Mutating a nanobody against arsenate reductase

The target is arsenate reductase (glutaredoxin) from Bacteroidota: MMIQILHNNRCSKSRCALQYLENEHIAHQVIPYLENPLNKEELRELINKLGITPEALVRKNEAVYKEHYQDKTFSDEEWISILTENPILIERPIVIKGNKAVIGRPLETVVELLKA

The starting nanobody, numbered sequentially rather than by an antibody scheme: QVQLQESGGGLVQAGGSLRLSCAASERTDNIWYMGWFRQGPGKEREFAAAISWILGTTYYADSVKGRFTISRDNDKNTVYLQMNSLKPDDTAVYYCAAQPIVNRRDYSDERGYAYWGQGTQVTVSS

Backbone model:
């Protein structure tokens, strides 16, 4: 079963997860989600695979969050729209194996996904 | 390089059904969408249906929604188009196409599809 990783090379945790896949010789494909963003339906399905709320996927240390979204309340669908329009807000890395996905923080979550 | 081969086309009475198949000849690990486009007599080629290969989300043109169902079998590198309640207006050459993970466009934008089959004829008679 092919493994996919939503990866940001500027992120140390994302590099750590990618290096793990490479060192373990696990076949994988990198999804360049910043250059080619997911649409709403695709993001909704990714969130379903993750088993979390959309808000839990939001990176709250980003400037765009602090400038436009901090201290406001949004519905799940509104968060999906915000994440679609601002892919930098999507937490990374995300590793996908079939019908399941994990946020690779800590790396142990990736290790456990790959054992399943 | 992905090669796509359609099958399942033919002649069918209005109200009938057909199932199209599209087999990929090689690895599909770099594909984001598999889709079907169709070109009727004297018409421009148009989007019919697509599926995200990795995520499984499905998309349909309004003209086929509720009548056509796209599905996939990842183990066989194959996508299917089940066409029910066929109408004479569904007569067209149906093309299978694939859009890569990199440089993606909208699922209905044929400019994003880098790989195309040769097409299979579907003819719906009255």
């Amino acid at each position: 079963m092919m493994i996919q990783i939503l990866h940001n090379n500027r992120c140390s945790k994302s590099r750590c997860a990618l290096q793990y896949l490479e060192n373990e010789h696990i076949a994988h494909q990198v999804i360049p989600y910043l250059e080619n963003p997911l649409n709403k339906e695709e993001l909704r399905e990714l969130i379903n695979k993750l088993g979390i709320t959309p808000e839990a996927l939001v990176r709250k240390n980003e400037a765009v969050y602090k400038e436009h979204y901090q201290d406001k309340t949004f519905s799940d669908e509104e968060w999906i729209s915000i994440l679609t329009e601002n892919p930098i807000l999507i937490e990374r890395p995300i590793v996908i194996k079939g019908n399941k996905a994990v946020i690779g923080r800590p790396l142990e979550t990736v290790v456990e996904l790959l054992k399943a | 390089q992905v090669q796509l081969q359609e099958s399942g086309g033919g002649l069918v009475q209005a109200g009938g059904s057909l199932r199209l198949s599209c087999a990929a000849s090689e690895r599909t690990d770099n594909i984001w969408y598999m889709g079907w486009f169709r070109q009727g007599p004297g018409k421009e080629r148009e989007f019919a249906a697509a599926i995200s290969w990795i995520l499984g989300t499905t998309y349909y043109a309004d003209s086929v929604k509720g009548r056509f169902t796209i599905s996939r079998d990842n183990d066989k590198n194959t996508v299917y188009l089940q066409m029910n309640s066929l109408k004479p207006d569904d007569t067209a050459v149906y093309y299978c196409a694939a859009q890569p993970i990199v440089n993606r466009r909208d699922y209905s934008d044929e400019r994003g599809y880098a790989y195309w089959g040769q097409g299979t004829q579907v003819t719906v008679s009255s």

Every structure and every effect on binding here is a computer prediction, not a measurement.

Round 1. According to the prediction, Y59D in CDR2 with I101L in CDR3 makes the binder far worse at holding the target. Binder Y59 hydrogen bonds to target N39 and E42 and rests against E41, while binder I101 lies on target Q29. The variant has no reliable placement. A short, negative aspartate beside target glutamates is the likely culprit, though the leucine may contribute. The starting design remains the incumbent.

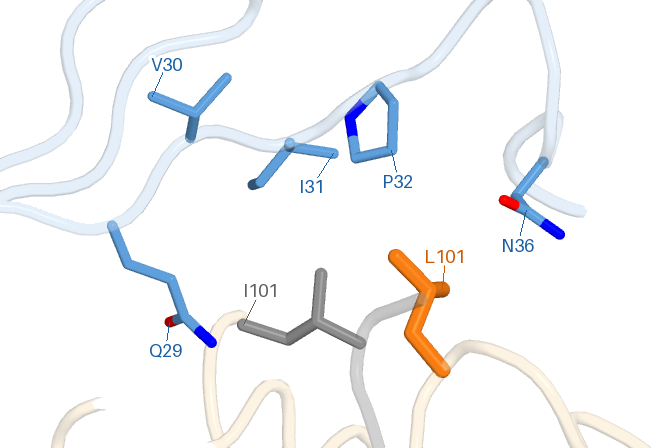
I101L near target Q29, I31 and P32, with the old side chain gray, the new one orange and target residues blue. In every panel, a dashed line is a polar contact in that particular model; only those that persist from model to model count as bonds in the text.

Round 2. The sequence containing V102P in CDR3 is predicted to bind much more loosely. Binder V102 has no consistent target contact, so contacts do not explain why the proline variant cannot be docked with confidence. Proline restricts the backbone and may distort the loop carrying binder I101 and R104. Valine stays.

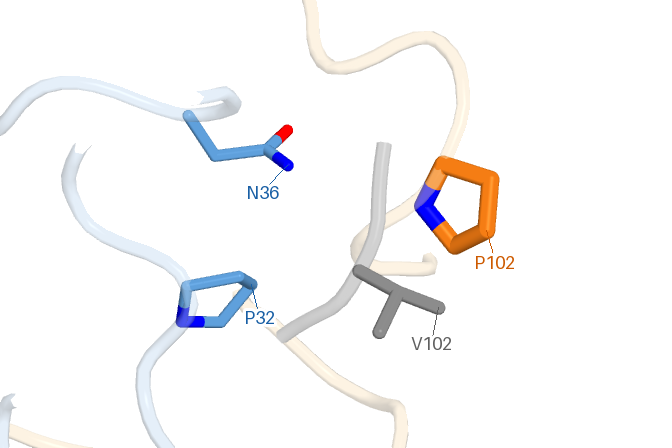
V102P beside target P32 and N36.

Round 3. Under Y33L in CDR1 and I54S in CDR2, modelled affinity goes down sharply. Binder Y33 leans on target E42 and hydrogen bonds to it, and binder I54 sits against target Q4. Leucine cannot make that bond and serine offers less surface, so either could explain why no clear binding mode emerges. Neither is kept.

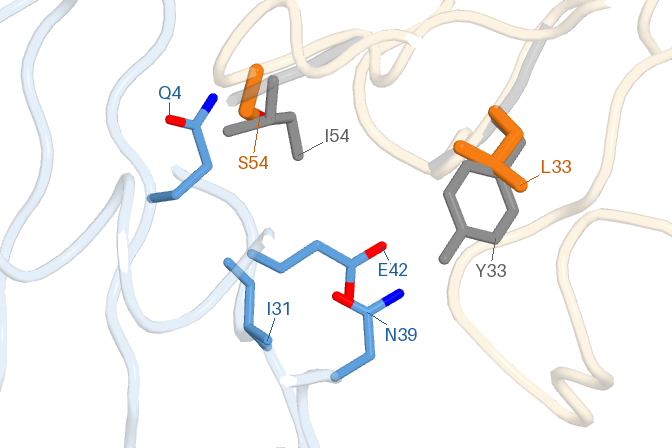
Y33L and I54S laid onto the incumbent's pose, with target Q4, I31, N39 and E42.

Round 4. For the variant with N30Q and Y33Q, both in CDR1, predicted binding deteriorates. Binder position 30 only grazes target Q29 with either amide. At position 33, glutamine trades the tyrosine's hydrogen bond and packing for a faint touch on target E42. Binder Y59 also loses its bond to that glutamate, and binder D29 leaves target M2. This points toward Y33Q without isolating it, and both mutations are dropped.

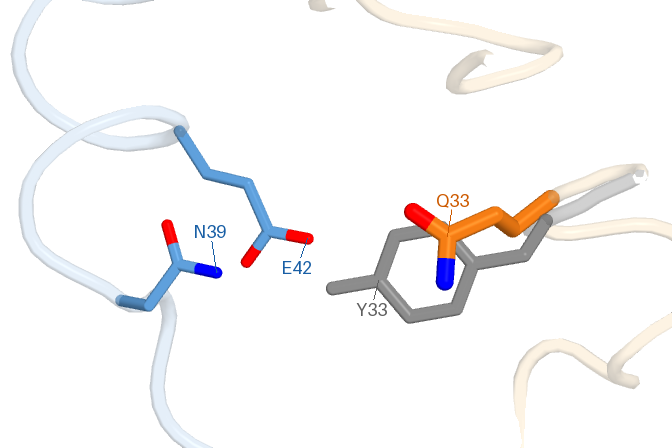
Y33Q beside target N39 and E42.

Round 5. According to the prediction, W32Y in CDR1 weakens the binder's hold. The tryptophan lies across target I31, L38 and E42 and hydrogen bonds to the glutamate. Tyrosine keeps the glutamate interactions but loses the hydrophobic partners, although binder I54 picks up target I31. The larger indole seems needed to span both the nonpolar patch and the carboxylate, so W32 stays.

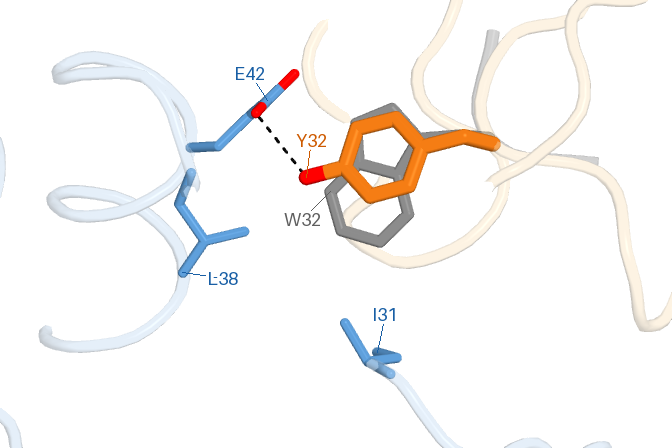
W32Y with target I31, L38 and E42.

Round 6. The sequence containing Y59R in CDR2 and N103H in CDR3 is expected to bind far more loosely. Binder N103 only brushes target N36, whereas binder Y59 engages target N39, E41 and E42. Arginine looks attractive near those acids, yet the variant finds no convincing position and is discarded. Positive charge may be a poor substitute for the tyrosine's ring and hydroxyl, though the histidine cannot be cleared.

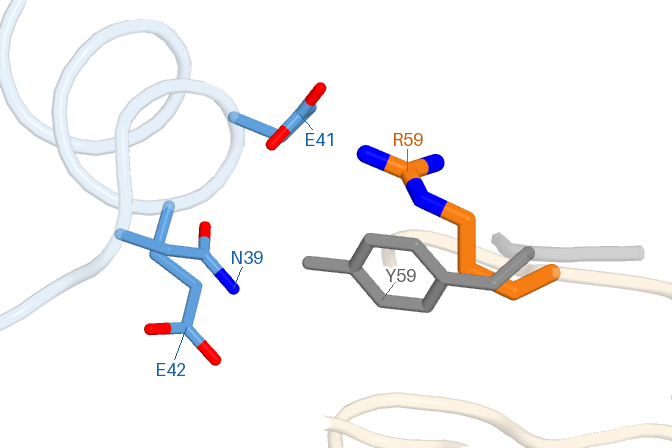
Y59R with target N39, E41 and E42.

Round 7. Under D29W in CDR1, computed affinity falls steeply. The aspartate rests on target M2, and with tryptophan the complex becomes too uncertain for contacts to be read. Such a large ring plausibly crowds this edge of the site or reshapes the loop. The incumbent stands.

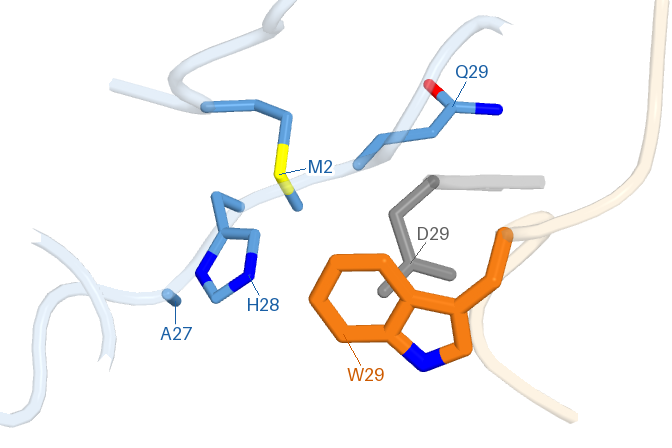
D29W near target M2, A27, H28 and Q29.

Round 8. For the variant with L55Y in CDR2 and R104Y in CDR3, modelled binding deteriorates badly. Binder L55 fits against target E42 and K49, while binder R104 lies along target N36 and hydrogen bonds to the backbone there and at P37. No dependable pose remains. Tyrosine may be too bulky at 55, a poor replacement for arginine's donor groups at 104, or both. Neither is kept.

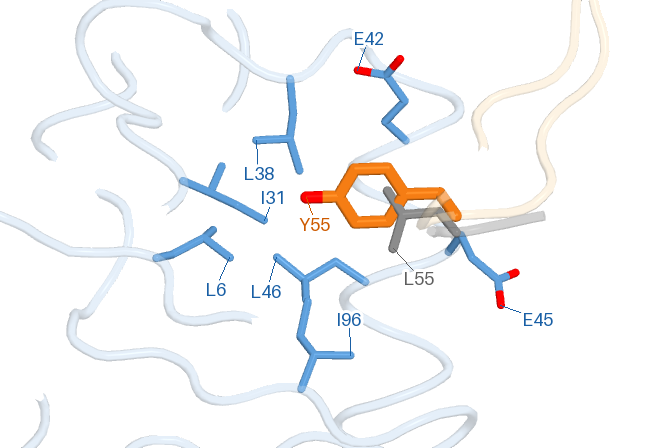
L55Y among target L38, E42, E45 and I96.

Round 9. According to the prediction, T57V in CDR2 makes the binder better at holding the target. Threonine only skims target E41, E42 and E45, whereas valine settles against these helix residues. The two side chains are similar in size, with a methyl replacing a hydroxyl, so the gain probably comes from nonpolar contact with the glutamates' carbon stems. Even an acidic surface offers such places. The T57V variant becomes the incumbent.

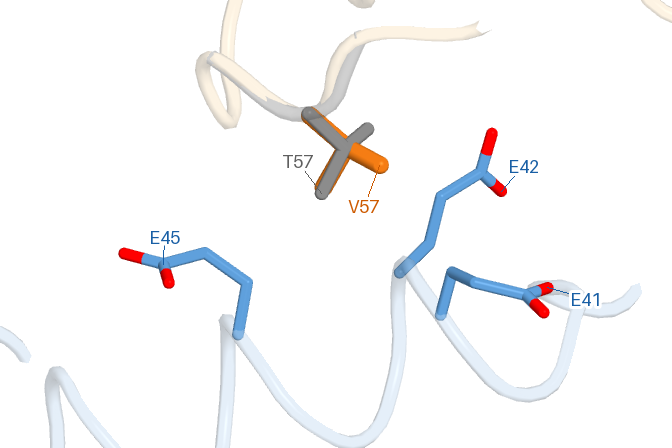
T57V with target E41, E42 and E45.

Round 10. The sequence containing N30Q in CDR1 and V57N in CDR2 is predicted to bind more loosely. Binder position 30 again stays at the fringe of target Q29. Asparagine at 57 gains a hydrogen bond to the backbone of target E41 and still rests on E42, but gives up the packing against E41 and E45. That looks like a poor trade, although N30Q is not tested alone. V57 and N30 stay.

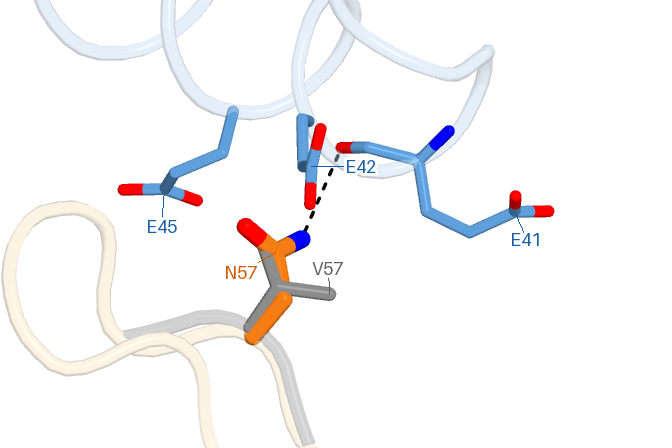
V57N with target E41, E42 and E45.

Round 11. Under D29V in CDR1 and R104K in CDR3, predicted affinity goes up. In the incumbent, binder D29 touches target M2 and bonds through its backbone to target Q29, while valine makes no lasting contact. Lysine at 104 gives up arginine's bond to the backbone of target N36, but keeps the packing there and the bond to the P37 backbone, and adds a salt bridge to target E42. The bridge is an appealing explanation, though removing the aspartate may also help. Both mutations enter the incumbent.

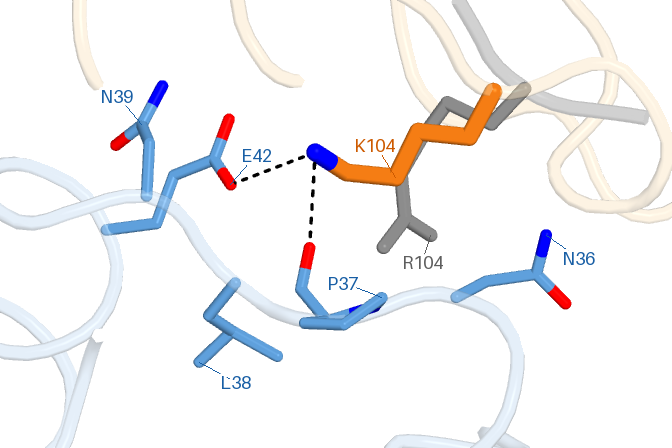
R104K with target N36, P37 and E42.

Round 12. For the variant with N30H in CDR1 and L55K in CDR2, binding is expected to deteriorate severely. Binder N30 now rests on target Q29, binder L55 still meets target E42 and K49, and the variant cannot be placed reliably. Lysine might pair with the glutamate, but it also brings charge near target K49, where a nonpolar side chain seems comfortable. The histidine may share the blame, and neither is kept.

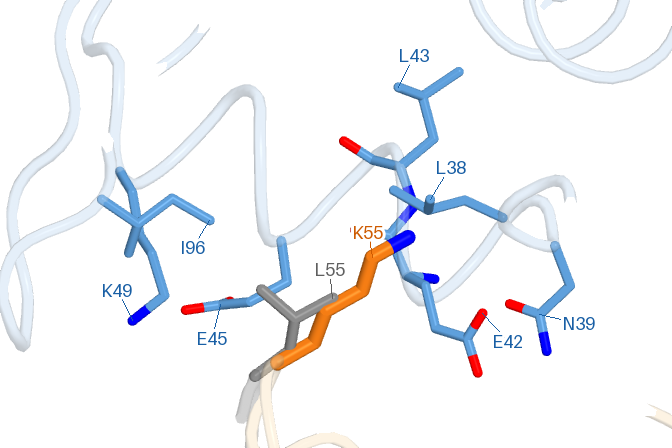
L55K laid onto the incumbent's pose, with target L38, E42, E45 and K49.

Round 13. According to the prediction, K104R with R105E, both in CDR3, leaves the binder much worse at holding the target. Arginine at 104 lies on target N36 and bonds to its backbone, but lacks lysine's links to target P37 and E42. Binder position 105 makes no stable contact either way, so any effect of its charge reversal is presumably indirect. The incumbent is unchanged.

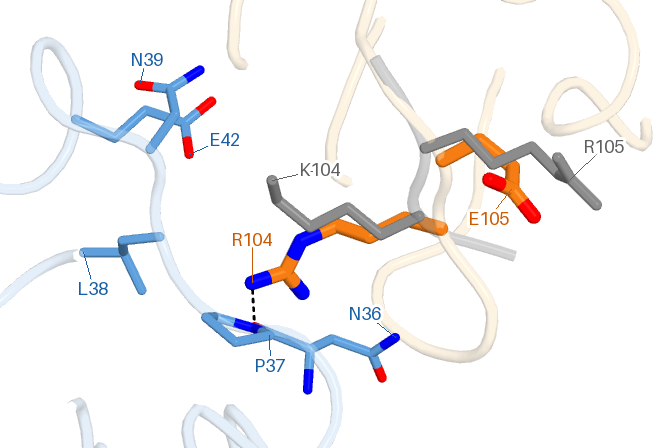
K104R and R105E near target N36, P37 and E42.

Round 14. The sequence containing K104R alone is computed to bind far more loosely. Arginine offers just a hydrogen bond to the backbone of target N36. The salt bridge to target E42, the bond to P37 and the packing against N36 disappear, and binder I101 comes off target P32. Lysine therefore matters in this background, plausibly through the bridge, and the previous loss needs no help from R105E. K104 stays.

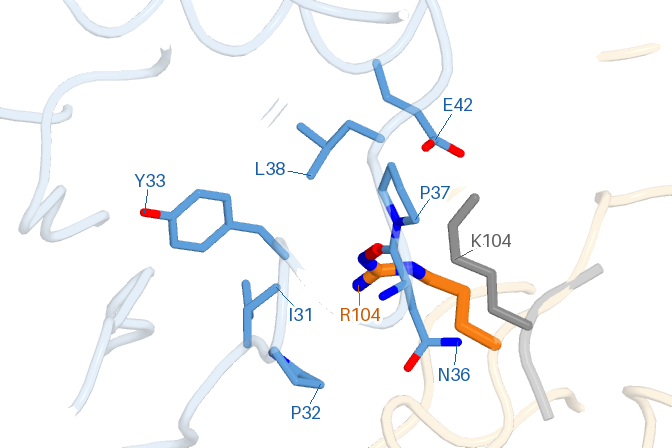
K104R with target P32, N36, P37 and E42.

Round 15. Under I54F and L55T, both in CDR2, modelled affinity drops a long way. Binder I54 on target Q4 and binder L55 on target E42 and K49 give way to an ill-defined complex. Phenylalanine may be too large, or threonine too short and polar, and this round cannot separate them. Both are discarded.

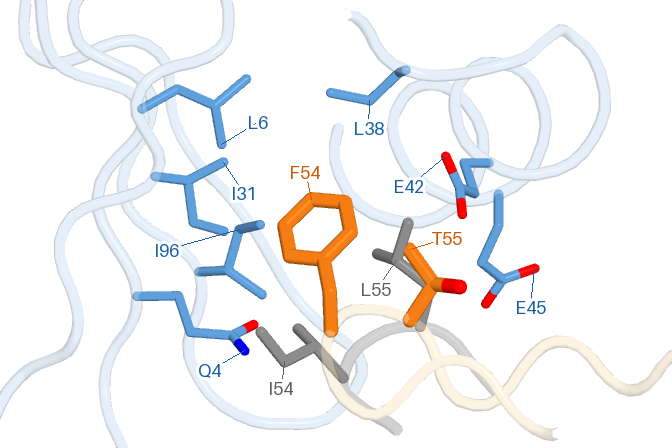
I54F and L55T among target Q4, I31, L38 and E42.

Round 16. For the variant with Y33M in CDR1 and L55Y in CDR2, predicted binding deteriorates greatly. In the incumbent, binder Y33 hydrogen bonds to target N39 and E42, which methionine is ill-equipped to do. Tyrosine again adds bulk where binder L55 meets target E42 and K49, and as in round 8 no trustworthy pose results. Either change could be responsible, and neither is kept.

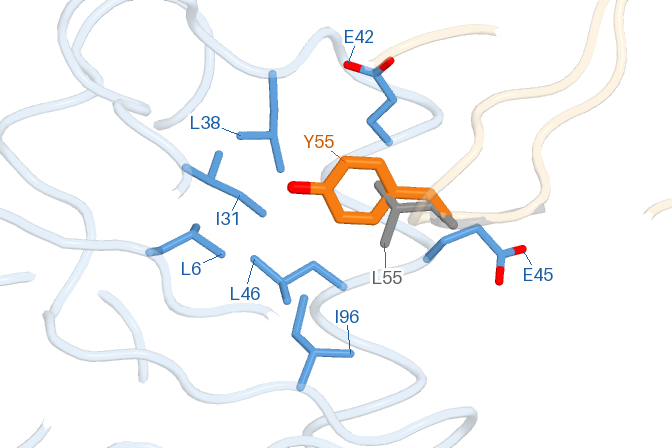
L55Y among target I31, L38, E42 and E45.

Round 17. According to the prediction, N103R with K104R, both in CDR3, makes the binder worse at holding the target. Binder R104 rests on target N36 and bonds to the backbone there and at P37, but the salt bridge to target E42 is gone. The loss is milder than with K104R alone. Since binder position 103 has no regular contact before or after, N103R may cushion it through charge or loop shape. The incumbent stands.

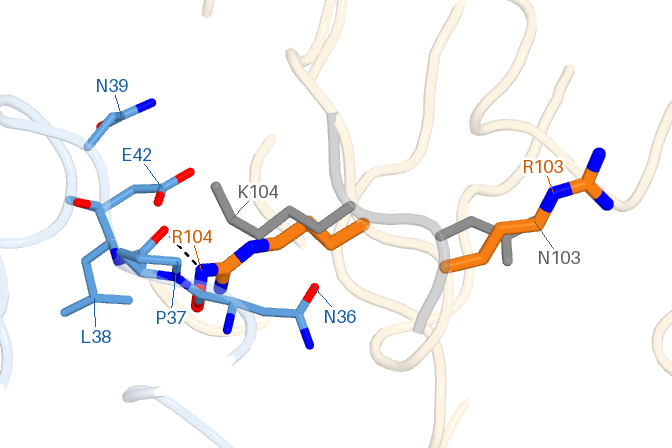
N103R and K104R near target N36, P37 and E42.

Round 18. The sequence containing S52N in CDR2 and K104R in CDR3 is predicted to bind more tightly. Serine has no persistent contact, whereas the longer asparagine hydrogen bonds to target E42. Arginine loses lysine's links to target E42 and P37, but stays against N36 and bonds to the backbone of P32 and N36. Binder W32 loses its hydrogen bond to target E42, and binder I101 its contact with target P32. Because K104R alone does so poorly, S52N earns the credit in this background, perhaps by serving the glutamate that lysine leaves behind. Both are carried forward.

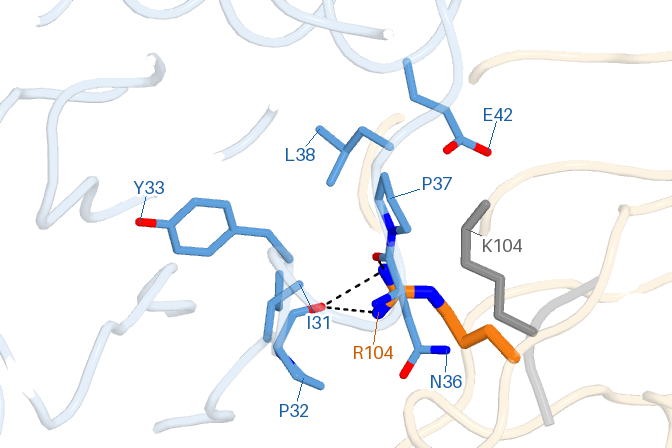
K104R with target P32, N36, P37 and E42.

The best design is the round 18 incumbent: QVQLQESGGGLVQAGGSLRLSCAASERTVNIWYMGWFRQGPGKEREFAAAINWILGVTYYADSVKGRFTISRDNDKNTVYLQMNSLKPDDTAVYYCAAQPIVNRRDYSDERGYAYWGQGTQVTVSS

It differs from the start by D29V, S52N and T57V, with position 104 back at arginine. Its interface is confidently modelled, and its predicted binding is far better than the starting design's.

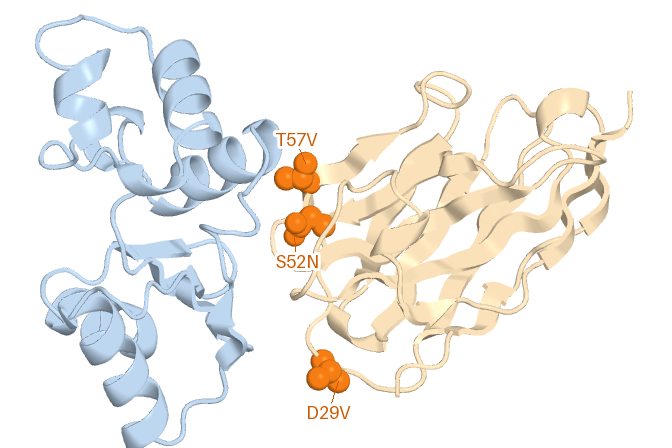
The whole final complex, with the target pale blue, the binder pale orange and side chains that differ from the start as orange spheres.

So what does this target want? The predictions favor surrounding target E42 with hydrogen bond donors: binder Y33, N52 and Y59, the last also reaching target N39. Around them they favor nonpolar packing, with tryptophan at binder 32 across target I31, L38 and E42, valine at binder 57 on the helix glutamates, and leucine at binder 55 against target E42 and K49. Isoleucines at binder 54 and 101 cover target strand residues Q4 and Q29, and binder N30 and the V29 backbone also hydrogen bond to target Q29. Binder 104 suits a long, positive donor for the target's loop backbone: lysine is preferred with serine at 52, while arginine works well with asparagine there.

The predictions disfavor tryptophan at binder 29, tyrosine at 32 and proline at 102, and prefer valine to a polar side chain at 57. Replacing the tyrosines at 33 and 59, or making 54 and 55 aromatic or polar, also looks costly, though that evidence comes only from paired mutations.